# Substitutions in a minibinder against a dienelactone hydrolase domain-containing protein

The target was a dienelactone hydrolase domain-containing protein from Sordariomycetes.

Target sequence: MPDLFDGQKLDRGAVPPKSEDKKTQIQAFMAGPANFATNVEKIIRFRQDISLKWPSIEEHVGIFGLCWGGKVAILACGQGNEGQGRKLKASGTAHPGGLDPEDARKTNVPHLLLASPGESADKVAECKKILSSPGYTGEAITYHTMFHGFMGARANLEDEANRNEYERGYKQVAEFFLKHL

Starting binder sequence: QKEKKLLNSLLKALLEMMERARRLADEDDDFFYFSFSIFFFYYDKKKGEIVVIFYSPGGAVILNR

Structure prediction before any mutation:
């Protein structure tokens, strides 16, 4: 199993950063154990390991990530979706960290973006335009009443509105991957 | 129909995986790392099954049929 951070952990008190020392700690973590390129390689090798463990599983592999994991997921389906192991066939993100329309431009597989108002509206709109362009397949959907983290650990499932959109979000994920895998 | 059954099974698996992931984040005080979580979807067309694998920092891997 890949250990994305090689056993390293960021101090919980460093998020959000309240001092320059905490900001430096986060920057070092993002440059080291949470480095995108390194973790994209780990994800690709993980696919190969799983195929060895479950050799009866034929083939159609998708990747979905939340927040930071969303950026790893889309990067794994861009130029990093070459070489070793089986190719990823679809990707998706929810409320991604570090949203960058260039990542969408570089992907060659169907991509699902589930956004919130916590992501830049301009960047979401650009991603939507790219994913709707010739040669691309995908969807970008903004959950206007939600927030960054509404499908993850920050979800409040005791709140009816959040619970309904949380469940709707995962239904969209399920539908997307069933369609494209 | 088979497609609706598969969709409902996948949705149920995703929601169960997320419930487990949220419990792990609370127990292990890894709340921040939950935002680093990644899911793999392996679709086996011959069996009509989707395997969902949850991966998060901290080493827990939840295999779901």
């Amino acid at each position: 199993m890949p250990d994305l951070f090689d056993g390293q952990k960021l101090d919980r008190g460093a998020v959000p950063p309240k001092s320059e020392d905490k900001k430096t700690q986060i920057q070092a973590f993002m440059a080291g154990p949470a480095n995108f390129a390194t973790n994209v390689e780990k994800i690709i090798r993980f696919r190969q390991d799983i195929s060895l463990k479950w050799p009866s599983i034929e083939e159609h592999v998708g990747i979905f990530g939340l927040c930071w994991g969303g950026k790893v997921a889309i990067l794994a389906c861009g130029q990093g979706n070459e070489g070793q192991g089986r190719k990823l066939k679809a990707s998706g993100t929810a409320h991604p960290g570090g949203l960058d329309p260039e990542d969408a431009r570089k992907t060659n597989v169907p991509h699902l973006l589930l956004a919130s108002p916590g992501e830049s509206a301009d960047k979401v709109a650009e991603c939507k335009k790219i994913l709707s362009s010739p040669g691309y397949t995908g969807e970008a959907i903004t959950y206007h009443t939600m927030f960054h983290g509404f499908m993850g650990a920050r979800a409040n499932l005791e709140d009816e509105a959040n619970r309904n959109e949380y469940e709707r979000g995962y239904k969209q994920v399920a539908e997307f991957f069933l369609k494209h895998l | 129909q088979k497609e609706k059954k598969l969709l409902n099974s996948l949705l149920k698996a995703l929601l169960e995986m997320m419930e487990r992931a949220r419990r792990l984040a609370d127990e292990d005080d890894d709340f921040f790392y939950f935002s680093f979580s990644i899911f793999f979807f392996y679709y086996d067309k011959k069996k009509g099954e989707i395997v969902v694998i949850f991966y998060s920092p901290g080493g827990a891997v939840i295999l779901n049929r």

All structures and changes in binding were computational predictions, not measurements.

## 1. D29G

D29G was predicted to be neutral. In a binder loop, Asp29 had formed a salt bridge and a backbone hydrogen bond with target Arg12, whereas glycine only grazed that residue. The charge pair apparently contributed little, as is common for salt bridges that compete with water. The starting design remained the template, the best design so far.

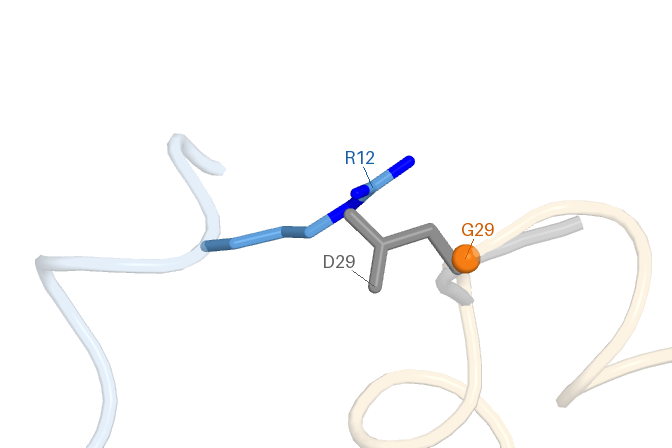
D29G beside target Arg12, with the old side chain in gray, the new one in orange and target residues in blue. In every panel, a dashed line is a polar contact in that particular model; some don't hold up in repeat predictions, and the text doesn't count them.

## 2. Y43I

The predicted effect of Y43I was positive. On the binder's first strand, Tyr43 had rested against target Leu181. Isoleucine kept the backbone hydrogen bond to target His60 and contacted target Phe177 and Leu178 as well as Leu181, while binder Lys45 also reached target Leu178. A compact, branched side chain probably suited this hydrophobic patch better than a long phenol. This design became the template.

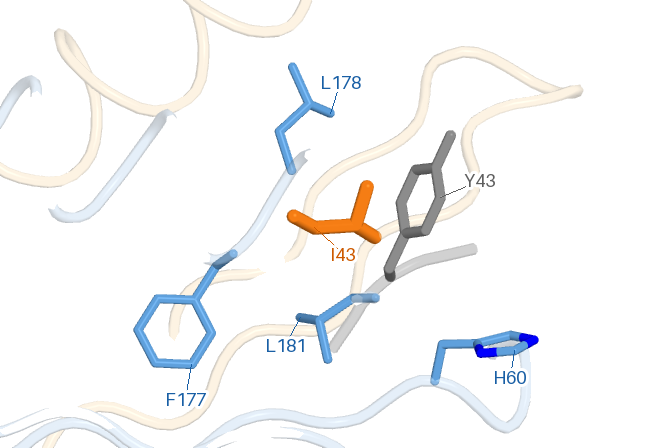
Y43I with target His60, Phe177, Leu178 and Leu181.

## 3. F36H

F36H was neutral in the prediction and was not retained. The binder's loop residue Phe36 had lain among target Phe5, Phe29, Ala34 and Trp68, of which the smaller, more polar histidine kept only Trp68. Binder Phe34 and Ser35 also lost interactions. The contacts did not explain why these losses were tolerated.

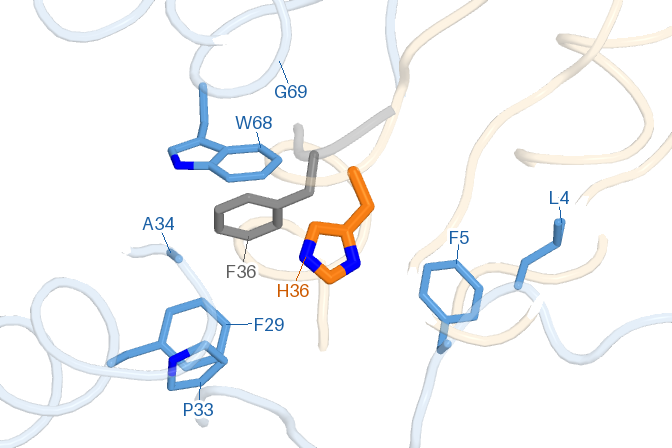
F36H with target residues including Phe5, Phe29, Ala34 and Trp68.

## 4. S35F

For S35F, the predicted effect was negligible. In the same binder loop, serine and phenylalanine both touched target Cys67 and shared a backbone hydrogen bond with target Trp68. The ring found no new partner, suggesting that this position acted mainly through its main chain. The template kept Ser35.

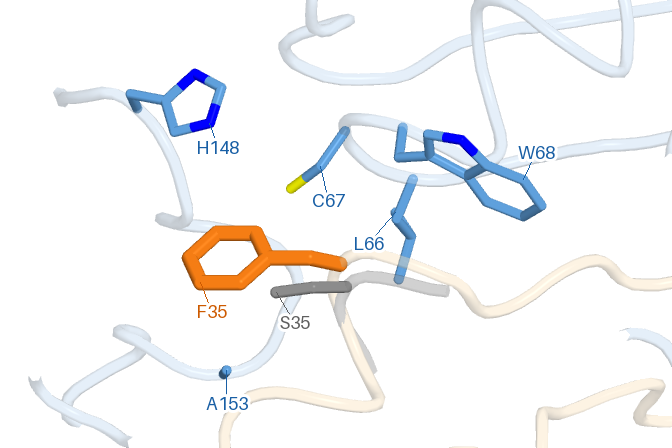
S35F near target Leu66, Cys67, Trp68, His148 and Ala153.

## 5. D29E/Y55F

Together, D29E/Y55F were predicted to be neutral. Binder Glu29 made only marginal contact with target Arg12, as aspartate did in the current template. On the binder's second strand, Tyr55 had contacted target Pro2, and phenylalanine added target Met1 and Phe46. Those nonpolar neighbours were compatible with a ring lacking its hydroxyl, but the pair offered no net advantage and was dropped.

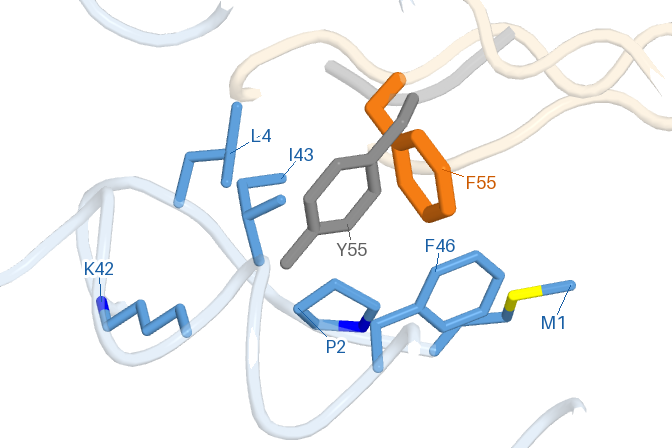
Y55F with target residues including Met1, Pro2 and Phe46.

## 6. F40Y/S56L

F40Y/S56L had a neutral predicted effect, leaving the template unchanged. Phe40, on the binder's first strand, had been surrounded by target Ile43, Phe46, Ile63 and Leu88. Tyrosine kept Phe46 and Leu88 but exchanged the others for target Ile50 and Val61, apparently trading one hydrophobic arrangement for a similar one. Neither serine nor leucine at binder loop position 56 made persistent contact with the target.

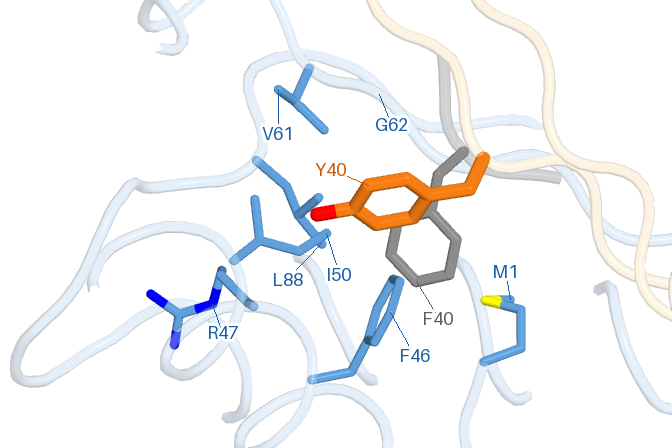
F40Y with target residues including Phe46, Ile50, Val61 and Leu88.

## 7. L11M

L11M was predicted to make no appreciable difference. From the binder helix, Leu11 had leaned on Tyr170 and Lys171 of a target helix, whereas methionine retained only Lys171. Binder Arg22 and Tyr55 gained interactions elsewhere. A flexible hydrophobic side chain seemed an adequate replacement here, but the template kept leucine.

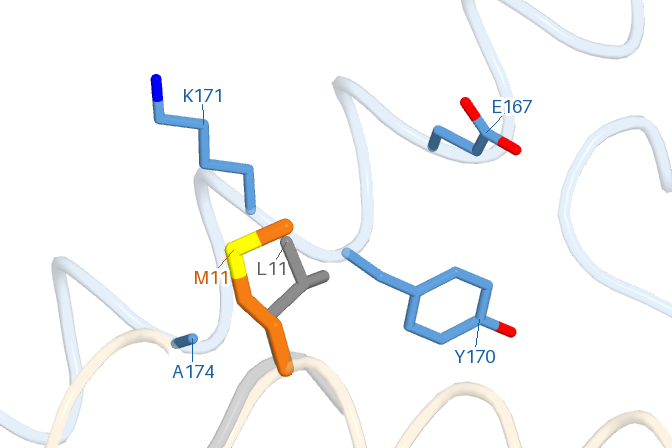
L11M with target Glu167, Tyr170, Lys171 and Ala174.

## 8. D28R

D28R was predicted to be beneficial. At the end of the binder helix, Asp28 had only brushed target Arg12, while Arg28 formed a backbone hydrogen bond to target Lys9. Binder Phe32 gained contact with target Arg12, binder Ile38 with target Ile43, and binder Ser35 a backbone hydrogen bond with target Gly69. Other interactions disappeared, including the backbone pairing of binder Ser37 with target Leu66.

Charge complementarity was an unlikely explanation, since a positive residue had replaced a negative one near basic target residues. The benefit may instead have come from a resettling of the adjoining binder loop. The design was adopted as the template.

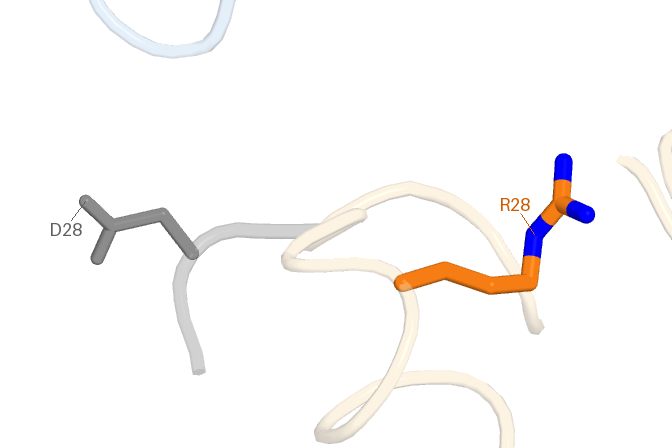
D28R, with the old binder superimposed on the new pose and no target residue close enough to be drawn.

## 9. L14N

The predicted effect of L14N was strongly negative. Leu14, in the binder helix, had packed against target Val173 and Ala174. Asparagine made only glancing contact with these residues and target Tyr170, and binder Ser56 lost a backbone hydrogen bond to target Leu4. A polar amide was probably costly on this nonpolar surface, and asparagine also favors helices less than leucine does. The substitution was discarded.

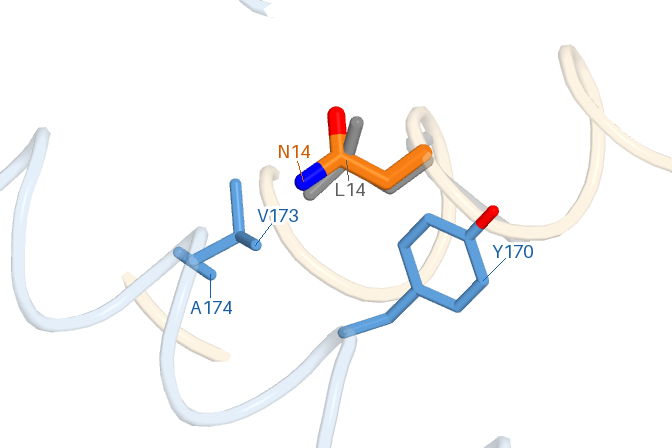
L14N with target Tyr170, Val173 and Ala174.

## 10. L6Q/L14F

L6Q/L14F was predicted to be deleterious and was not carried forward. In the binder helix, Gln6 still touched target Leu178, as leucine had, though with a more polar side chain. Binder Phe14 kept target Val173, lost Ala174 and reached target Phe64 and Tyr170, while binder Phe41 lost its contact with target Val173. The larger ring may have crowded the space between the binder's helix and strand, but its effect could not be separated from that of L6Q.

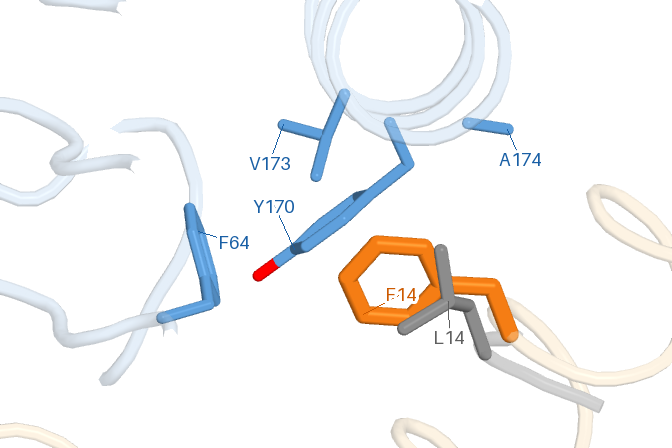
L14F with target Phe64, Tyr170, Val173 and Ala174.

## 11. F41W

F41W had a negative predicted effect. From the binder's first strand, Phe41 had fitted against target Phe64, Val173 and Phe177, bridging a target strand and helix. Tryptophan preserved the backbone hydrogen bond to target Gly62 but packed only against Phe177. The indole was probably too bulky to sit where the phenyl ring had, and the template kept Phe41.

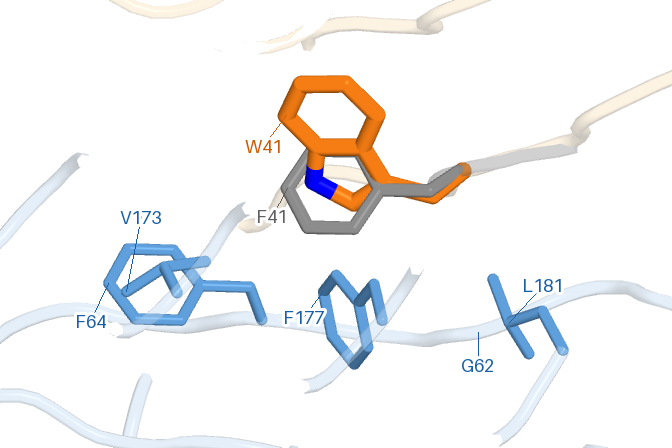
F41W with target Gly62, Phe64, Val173, Phe177 and Leu181.

## 12. F31K

The prediction for F31K was neutral. The binder's loop residue Phe31 had lain against target Arg12, whereas lysine only skimmed target Arg12, Val15 and Ala153. Binder Phe32 also lost contact with that arginine. Tolerance of so different a side chain suggested a peripheral position. The substitution was not kept.

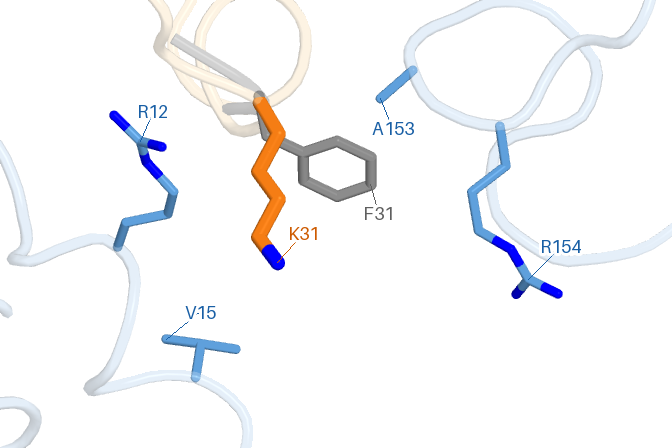
F31K near target Arg12, Val15, Ala153 and Arg154.

## 13. D29A

D29A was predicted to be neutral, and the template was unchanged. Aspartate and alanine at this binder loop position both made only faint contact with target Lys9. Together with the glycine and glutamate designs, this suggested that neither charge nor side-chain length mattered much here.

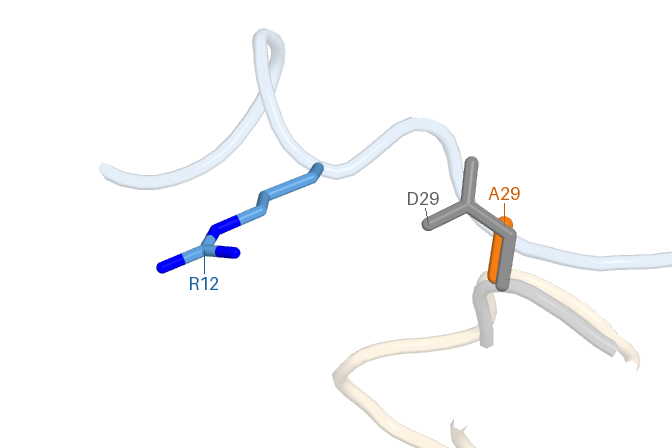
D29A near target Arg12.

## 14. L14V

With L14V, the predicted effect was negligible. Valine in the binder helix contacted target Tyr170 in place of the Val173 and Ala174 reached by leucine, and binder Ile43 regained contact with target Phe177. Valine, like asparagine, is a poorer helix former than leucine, so its tolerance pointed to polarity as the likelier problem with L14N. Leu14 stayed in the template.

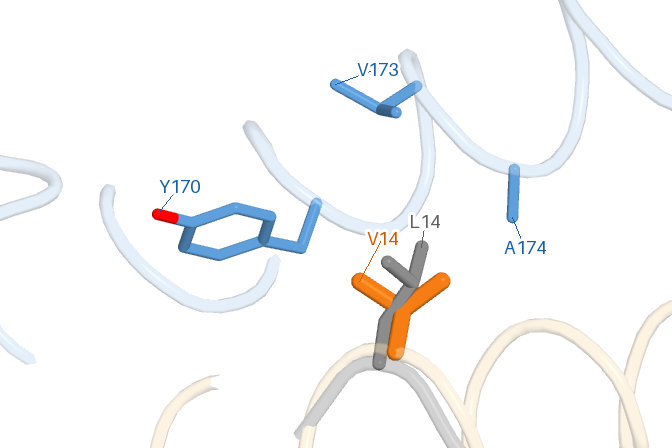
L14V with target Tyr170, Val173 and Ala174.

## 15. F40Y

On its own, F40Y was predicted to be neutral. Binder Tyr40 kept the phenylalanine's contacts with target Ile43, Phe46, Val61, Ile63 and Leu88, added target Arg47 and Ile50, and formed a hydrogen bond to the backbone of target Ile43. The new bond may only have repaid the cost of removing water from the hydroxyl. The template retained Phe40.

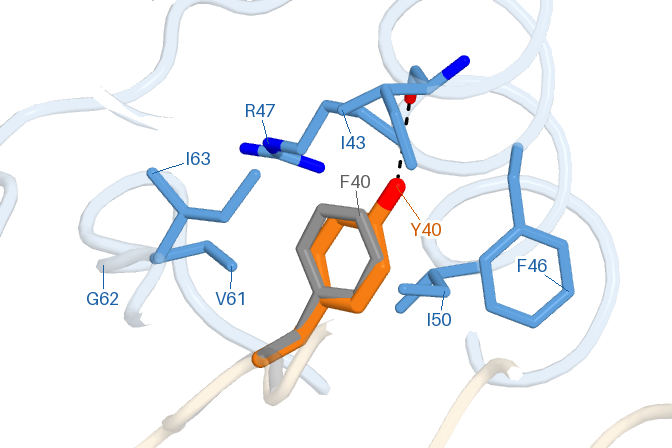
F40Y with target residues including Ile43, Phe46, Arg47, Ile50, Val61 and Ile63.

## 16. L11F/F39L

L11F/F39L was predicted to be beneficial. In the binder helix, Phe11 kept leucine's contacts with target Tyr170 and Lys171 and extended to target Glu167. On the binder's first strand, Leu39 preserved both the packing and the backbone hydrogen bond that phenylalanine had made with target Phe64. Binder Leu14 additionally contacted target Tyr170, and binder Phe40 target Ile50.

The new ring may have covered more of the target helix, and the smaller residue at position 39 may have eased the packing, but neither substitution was tested alone. Both entered the template.

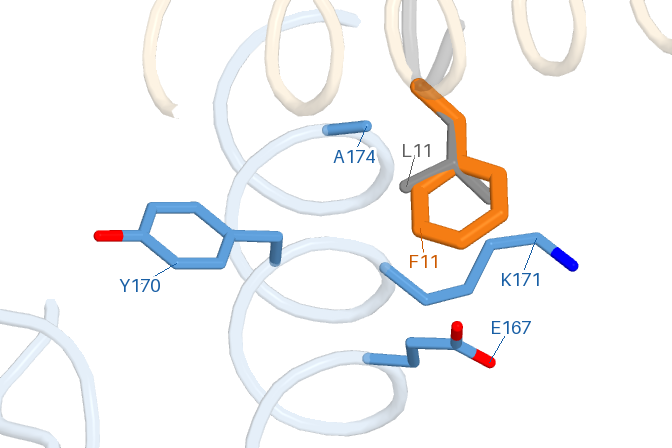
L11F with target Glu167, Tyr170, Lys171 and Ala174.

## Final design and target preferences

Design 16 was the best overall, carrying L11F/D28R/F39L/Y43I. Its interface was modelled with confidence, and it was predicted to bind far better than the starting design.

Final binder sequence: QKEKKLLNSLFKALLEMMERARRLADERDDFFYFSFSILFFYIDKKKGEIVVIFYSPGGAVILNR

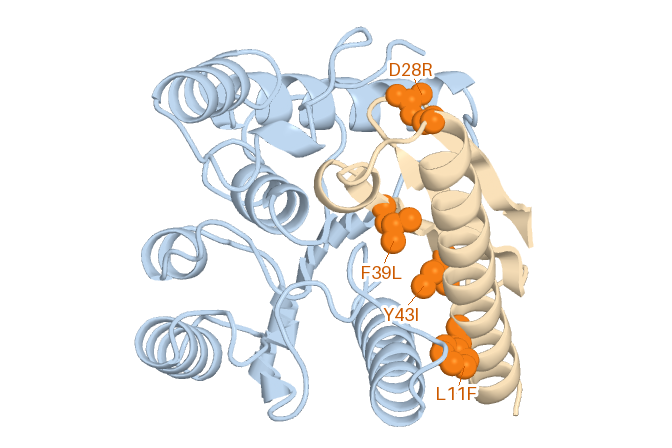
The final complex, with the target in pale blue, the binder in pale orange and side chains that differ from the start as orange spheres.

The predictions favored a binder strand paired with the target strand, through backbone hydrogen bonds from binder positions 39 and 41 to target Phe64 and Gly62, and bearing hydrophobic side chains of fitting size. At binder position 41, phenylalanine was preferred to tryptophan against target Phe64, Val173 and Phe177. At 43, isoleucine was preferred to tyrosine beside target Leu178 and Leu181. Position 40 accepted phenylalanine or tyrosine among target Ile43, Phe46 and Ile63.

They also favored a nonpolar face on the binder helix, laid along the target helix from Tyr166 to Leu178. Binder position 14 was best served by a modest aliphatic side chain, leucine or valine, near target Tyr170, Val173 and Ala174. Phenylalanine at binder position 11 was favored in combination with leucine at 39. Arginine was preferred to aspartate at 28, possibly through an indirect effect, whereas binder loop positions 29, 31, 35 and 36 tolerated the replacements tried without gaining from them.

The changes to avoid, according to the predictions, were a polar residue such as asparagine at binder position 14, excess bulk at 41, and the combination of glutamine at 6 with phenylalanine at 14.